Tuning a nanobody against an Mrr domain-containing protein

The target is a restriction endonuclease type IV Mrr domain-containing protein from unclassified Sulfuricurvum.

Target sequence, which may be one domain of the protein: MCNTYEIYVNVKSTVKNADKWESIIMQWIENNKQYLEANGFNDSAYWHNEMANISCLVGAIWKVGGVAISEYTTTKGGGQKDYSRADLYFSIDGIKYLVESKYLRDHETKNVNKNNIESEMEQAVGECKSIKDGYVHNRMALVFAVPTDKVQIKLNDYKYDIQVMLKINGRKNLQYDGKNYNTVYLFGTYVNTMK

Starting nanobody, numbered sequentially along the chain: QVQLVESGGGLVQAGGSLRLSCAASGYTSSNILMGWFRQAPGKEREGVAAMFWSGDIPLYADSVKGRFTISRDKGKNTVYLQMDSLKPEDTATYYCAATKWIFSAAAVDHWGQGTQVTVSS

Folding the sequences together gives this model.
Amino acid sequence: MCNTYEIYVNVKSTVKNADKWESIIMQWIENNKQYLEANGFNDSAYWHNEMANISCLVGAIWKVGGVAISEYTTTKGGGQKDYSRADLYFSIDGIKYLVESKYLRDHETKNVNKNNIESEMEQAVGECKSIKDGYVHNRMALVFAVPTDKVQIKLNDYKYDIQVMLKINGRKNLQYDGKNYNTVYLFGTYVNTMK
Amino acid sequence: QVQLVESGGGLVQAGGSLRLSCAASGYTSSNILMGWFRQAPGKEREGVAAMFWSGDIPLYADSVKGRFTISRDKGKNTVYLQMDSLKPEDTATYYCAATKWIFSAAAVDHWGQGTQVTVSS
């Protein structure tokens, strides 16, 4: 009898506060598992959209002793014009982060594949760099990737700072529009904007 | 290379408890993911519990959730598996290993001798 979940987690030791990211990711995985189990494996949090995934991440950060909010309004180096918005702000043990994310789900007109993951990551990194905030310099660009069960992602083909896979085995009920979405990936690229 | 040595196995009655230890030597990195695995006679090796060396958030296989607790002591370079409410089906050789794949024994390059746990009814 196989495990219900297959899970991969890699956080590079060079990530600023890698130990905090490890805790956050493990709890994010637990939050996704809790949502699945509470819904009888008939619905997943990760399938819905970008903000559903950010919501699970916000919850994870609170659970591991941080504070977090989504849709954080920022300012330009103490200025009051040209408001920016980060998808997520968090603080844990005095370390502060802004997060920009993208969400990529297999769709009739757009596939989850290496080129599209890299394109979404480039956009998220660009958004991290464009946020004007004089006080929060640590940033993480995230991509949530949600393929159908017919797509295989080869994790060794990627060199991101954070690489995570959560796969659900043996469940037929994670179908939306006749397609099975039994896997979510999370990729992350650390961005530091200090000079 | 990190060497991992398991200990603490034994014979115990159903409903009893044991604590397994995994001593690390040659350890040099704080971001290692540590896993406990087990193999019963005639069965495939399966993942039981995992945590990051640097972290406090564990993951458990469904079959042991609520009964087993993984922990570590950084000062002693040791990972533990506290096993409570033991059942005869927990009888197996238990191994620890460093891996990036939680619950997947196939990704592990090197196995130690393991420690035998036998649960009598």

Every gain, loss and tie below is a computational estimate, as is every structure, and none comes from a measurement.

The first step is A106S, in the nanobody's CDR3, where Ala106 has no steady contact with the target. The modelled interaction stays about the same, so the starting design remains the current lead. Ser106 finds no partner either, which probably explains the tie. Elsewhere, a hydrogen bond from framework Asp62 to target Thr4 disappears, as does a close approach of like charges between framework Lys65 and target Lys33.

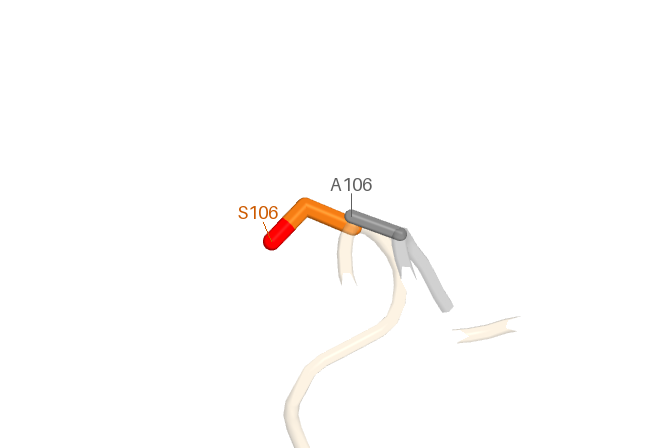
A106S has no target residue near enough to draw; close-ups show the old side chain in gray, the new in orange and target residues in blue. Each close-up shows one of several predicted models, with close polar atoms joined by dashes; the discussion ignores those that don't recur across predictions.

Next comes K100N. CDR3's Lys100 rests against target Tyr8 and Asn10, and its backbone hydrogen bonds to that of target Val9. The variant is expected to be a stronger binder and becomes the current lead. Asn100 keeps the Tyr8 contact and the backbone pairing, and adds another hydrogen bond to the Val9 backbone. Its short amide side chain seems well placed to satisfy a polar group on this target strand.

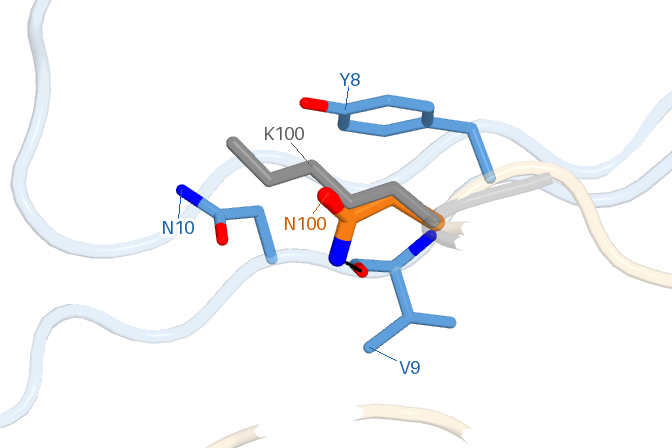
K100N beside target Tyr8, Val9 and Asn10.

L59V shortens CDR2's Leu59, which lies against Met26, Ile29 and Glu30 on a target helix. The modelled interaction gets weaker, and leucine stays. Val59 reaches only Met26, and the nanobody's Asp56 loses a hydrogen bond to target Ser23. Valine is still hydrophobic, but it probably lacks the reach to cover this stretch of helix.

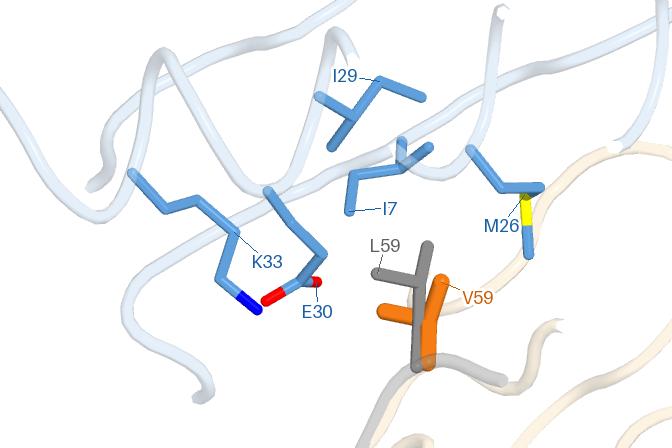
L59V with target Ile7, Met26, Ile29, Glu30 and Lys33.

F52W enlarges the ring of CDR2's Phe52, which touches Val9 on the target's strand and Glu22 and Met26 on its helix. This design is expected to be a much weaker binder and is dropped. No reliable binding arrangement emerges, so there are no new contacts to read. One possibility is that the indole is too bulky for the space between strand and helix.

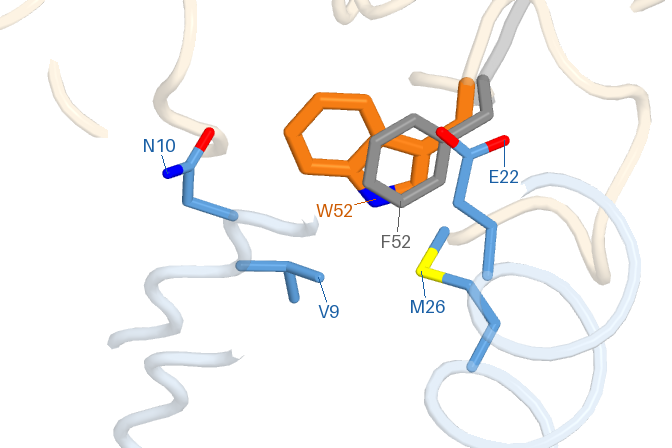
F52W laid onto the earlier design's pose, with target Val9, Asn10, Glu22 and Met26.

In CDR1, S30D puts a negative charge on a position whose serine makes no consistent target contact. The modelled interaction is essentially unchanged, and the swap is not kept. Asp30 only grazes target Glu22, so it is probably too peripheral to matter. The bond from nanobody Asp56 to target Ser23 is lost here too, apparently at little cost.

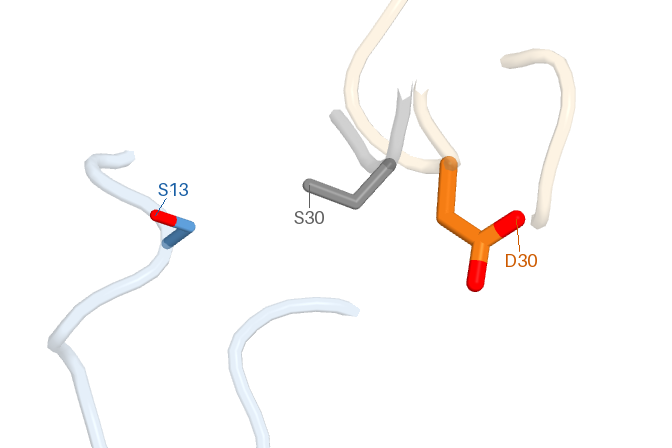
S30D near target Ser13.

The next step is L33I/N100M. CDR1's Leu33 just brushes target Val9, while Asn100 touches target Tyr8 and hydrogen bonds to the Val9 backbone. A weaker binder is expected, so neither swap carries forward. Ile33 is as marginal a contact as leucine was. Met100 lies against Tyr8 and Asn10 and keeps the backbone pairing, but lacks the amide's extra hydrogen bond. That loss is a plausible cause, though the two swaps are not tested apart.

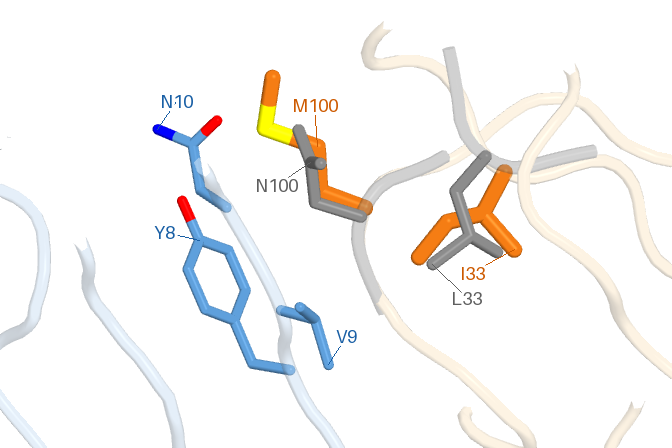
L33I/N100M with target Tyr8, Val9 and Asn10.

I57V trims a carbon from CDR2's Ile57, which contacts target Ser23, Met26 and Val64. The modelled interaction gets stronger, making this the current lead. Val57 retains Ser23 and Met26 and touches Gln27 in place of Val64. The smaller hydrophobic side chain may settle more comfortably against the helix, although so modest a shift in contacts does not fully explain the gain.

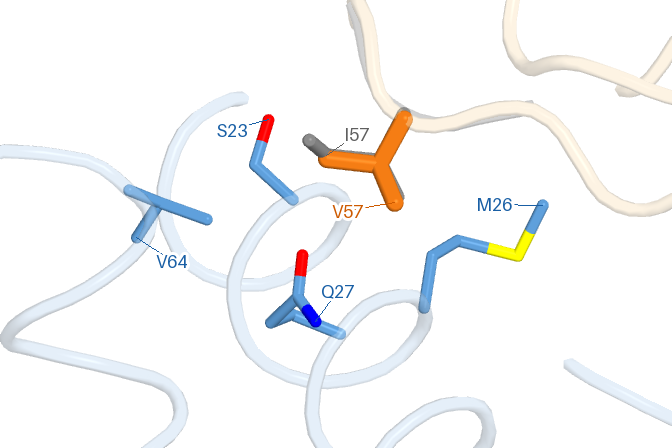
I57V among target Ser23, Met26, Gln27 and Val64.

N100K restores the original lysine, now alongside Val57. In the current lead, Asn100 touches target Tyr8, Val9 and Asn10 and bonds to the Val9 backbone through both its main chain and its side chain. The reversion is expected to be a weaker binder, so asparagine stays. Lys100 preserves the backbone pairing and the contacts with Tyr8 and Asn10, but gives up the side-chain bond, which supports the idea that this bond matters.

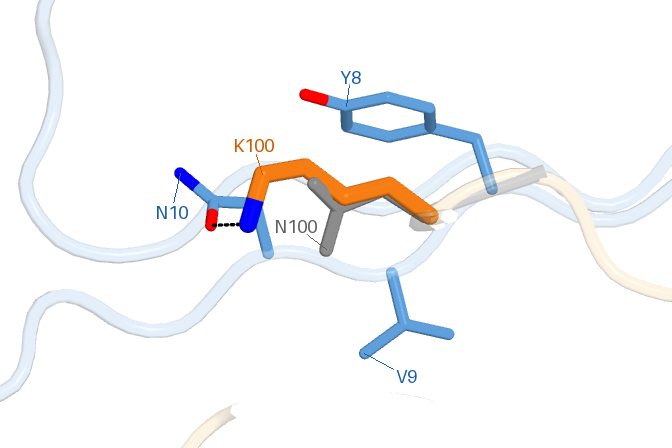
N100K next to target Tyr8, Val9 and Asn10.

N100F replaces that same asparagine, with its contacts along target Tyr8 to Asn10, by an aromatic ring. The modelled interaction gets weaker and the current lead stands. Phe100 sits against Tyr8 and Asn10 with the backbone pairing intact, while nanobody Phe103 loses a backbone hydrogen bond to target Asn3. Like lysine and methionine, phenylalanine makes no side-chain bond to Val9, and extra nonpolar surface appears to be no substitute.

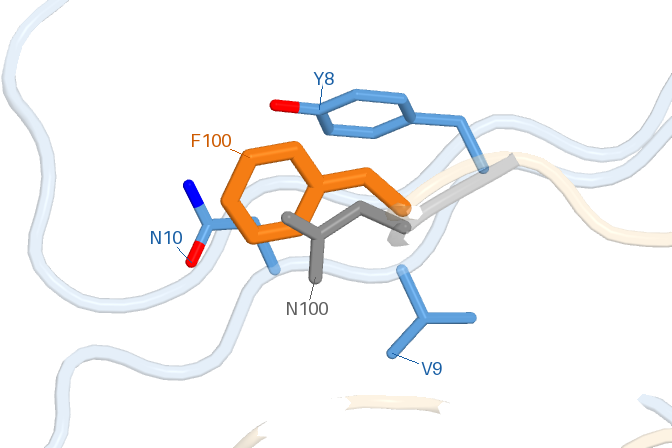
N100F alongside target Tyr8, Val9 and Asn10.

F52R/F103Y alters two loops at once. Phe52 spans target Val9, Glu22 and Met26, and CDR3's Phe103 touches target Asn3 and Ile7, with a backbone hydrogen bond to Asn3. The pair is expected to give a much weaker binder and is discarded. The complex cannot be placed with confidence. Arginine might look like a partner for Glu22, but its charge would sit near nonpolar Val9 and Met26. That could be costly, though this step alone cannot divide the blame.

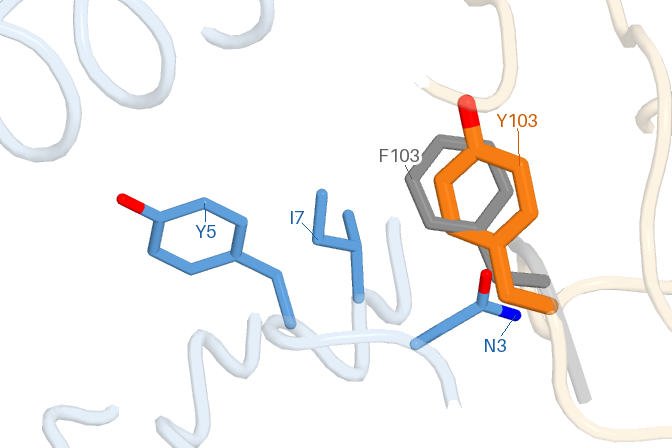
The F103Y half of the pair, with target Asn3, Tyr5 and Ile7.

Then comes S54G/A107K. CDR2's Ser54 hydrogen bonds to target Glu22, and CDR3's Ala107 has no regular partner. With both swaps the modelled interaction gets stronger, and both join the current lead. Gly54 only skims target Asp19, and Lys107 only skims target Glu6. The Glu22 bond is gone, as are the nanobody's Asn100 contact with target Asn10 and its Phe103 backbone bond to target Asn3. The contacts do not explain the gain. Glycine may relax the loop, or lysine may be drawn to the acidic Glu6, but neither can be credited separately.

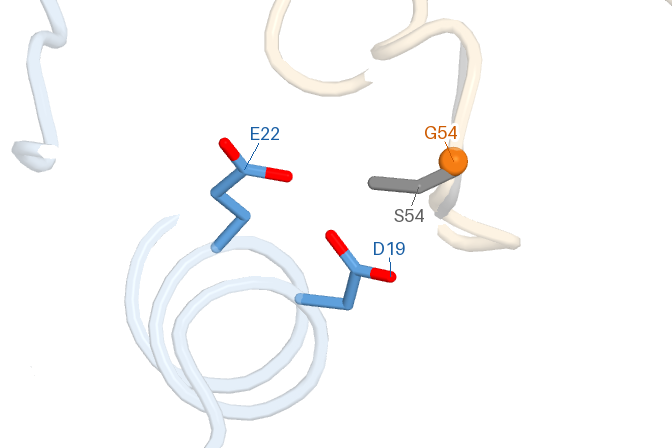
The S54G half of the pair, with target Asp19 and Glu22.

V57E introduces an acid where Val57 lies on target Ser23, Met26 and Gln27. The modelled interaction gets far weaker, so valine is retained. There is no trustworthy structure of this complex. A likely problem is that a carboxylate must shed water to occupy a spot beside Met26 that suits a small hydrophobic group.

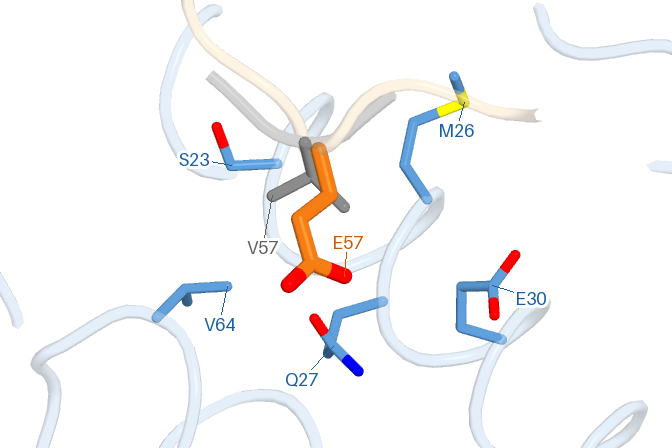
V57E laid onto the earlier design's pose, with target Ser23, Met26, Gln27, Glu30 and Val64.

F52I exchanges the ring that bridges target Val9, Glu22 and Met26 for a branched aliphatic side chain. The result is expected to be a much weaker binder and is set aside. Ile52 still meets Glu22 and Met26 but no longer reaches Val9. Nanobody Val57 and Leu59 also lose target Gln27 and Ile29, respectively, and framework Gly47 loses a backbone hydrogen bond to target Asn3. Taken with the tryptophan result, this suggests that the site needs phenylalanine's size and shape as well as its hydrophobicity.

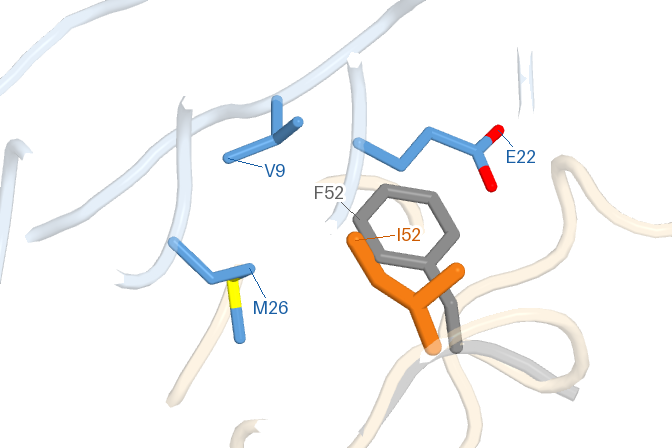
F52I with target Val9, Glu22 and Met26.

D56S/P58K changes the CDR2 residues on either side of Val57. Asp56 hydrogen bonds to target Ser23, and Pro58 lightly touches target Met26 and Glu30. Here the modelled interaction gets much weaker, and both originals stay. Ser56 makes only a glancing contact with Ser23, Lys58 has no steady partner, and neighbouring Val57 and Leu59 lose target Gln27 and Ile29. Proline may help hold this segment in shape against the helix, but its removal cannot be separated from the loss of the aspartate.

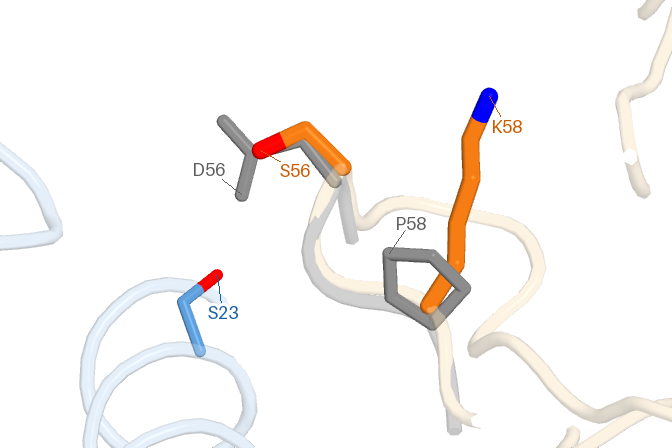
D56S/P58K near target Ser23.

F103Y is now tried by itself, adding a hydroxyl to a ring that lies against target Asn3, Tyr5 and Ile7. It is expected to make a weaker binder and is not adopted. Tyr103 touches the same residues, so the contacts offer no explanation; perhaps the hydroxyl is partly buried without a partner. The drop is smaller than for F52R/F103Y, hinting that arginine contributed there, although the current lead has changed in between.

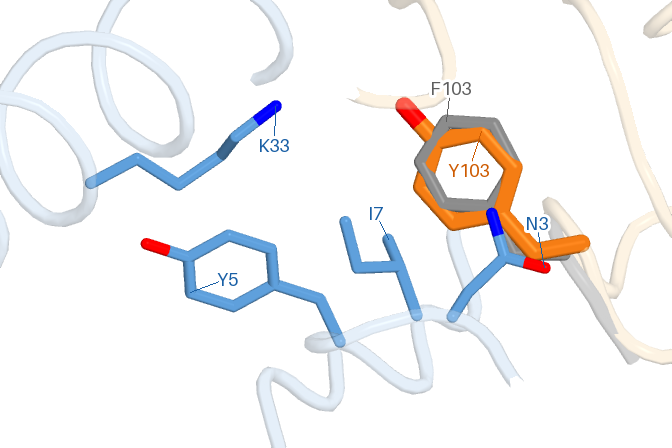
F103Y with target Asn3, Tyr5, Ile7 and Lys33.

S104A removes the hydroxyl from CDR3's Ser104, which both touches and hydrogen bonds to target Glu6. The modelled interaction gets stronger, and the variant takes over as the current lead. Ala104 stays against Glu6 without the bond. A hydrogen bond at a protein surface competes with water and can be worth little, so alanine may offer a similar fit at a lower cost of shedding solvent.

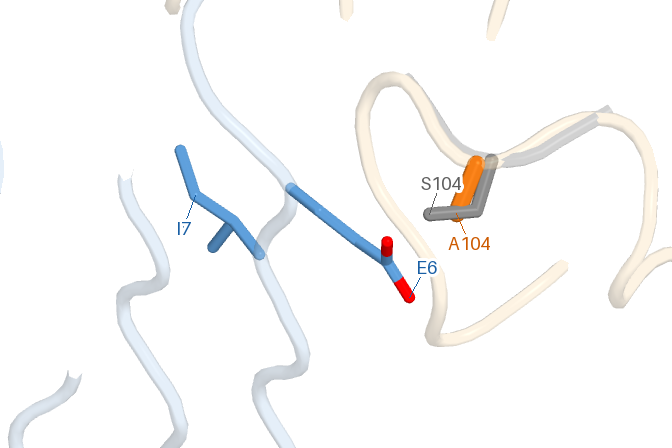
S104A beside target Glu6 and Ile7.

L59Y/I102F brings in two aromatic rings. Leu59 currently contacts target Met26 and Glu30, while CDR3's Ile102 touches target Ile7 and Met26 and pairs its backbone with Ile7. A much weaker binder is expected, and the current lead is kept. Phe102 preserves isoleucine's contacts, but Tyr59 retains only Met26. Nanobody Val57 comes away from target Ser23 and Met26, and Asp56 loses its bond to Ser23. New hydrogen bonds from CDR1's Asn31 to target Asn10 and the Val11 backbone do not compensate. Added bulk around Met26, from either swap or both, may push CDR2 off the helix.

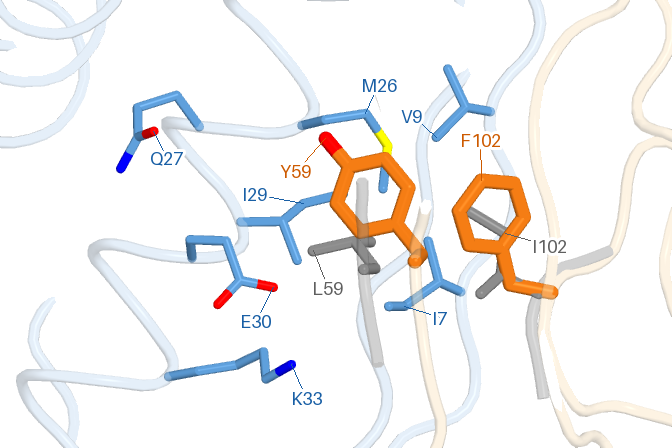
L59Y/I102F with target residues including Ile7, Met26, Ile29 and Glu30.

The best design overall carries S54G/I57V/K100N/S104A/A107K. It is expected to be a much stronger binder than the starting nanobody, and its interface is predicted with confidence.

Final sequence: QVQLVESGGGLVQAGGSLRLSCAASGYTSSNILMGWFRQAPGKEREGVAAMFWGGDVPLYADSVKGRFTISRDKGKNTVYLQMDSLKPEDTATYYCAATNWIFAAAKVDHWGQGTQVTVSS

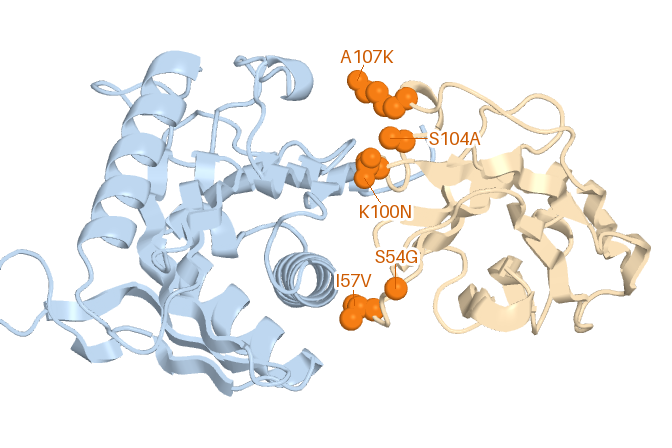
The whole final complex, with the target in pale blue, the nanobody in pale orange and the side chains that differ from the start as orange spheres.

The predictions favor a binder that holds the target's strand around Ile7 to Val9 and its helix around Met26 together. Along the strand, nanobody positions 100 and 102 pair their backbones with target Val9 and Ile7. Position 100 does best with asparagine, whose amide adds a bond to the Val9 backbone and, in the final design, one to Asn10. Nanobody Trp101, never varied, covers target Glu6, Tyr8, Leu155 and Met165. Phenylalanine is preferred to tyrosine at 103, and alanine to serine at 104.

On the helix, the predictions favor closely fitted hydrophobic side chains around target Met26: the nanobody's Phe52, which also reaches the strand, a compact Val57, Leu59 and Ile102. Asp56 and Pro58 are best left together, and Gly54 and Lys107 are supported only as a pair. What the models disfavor is resizing Phe52, putting charge into this hydrophobic cluster, shortening Leu59, enlarging 59 and 102 together, or trading the amide at 100 for a bigger side chain that leaves its hydrogen bond unmade.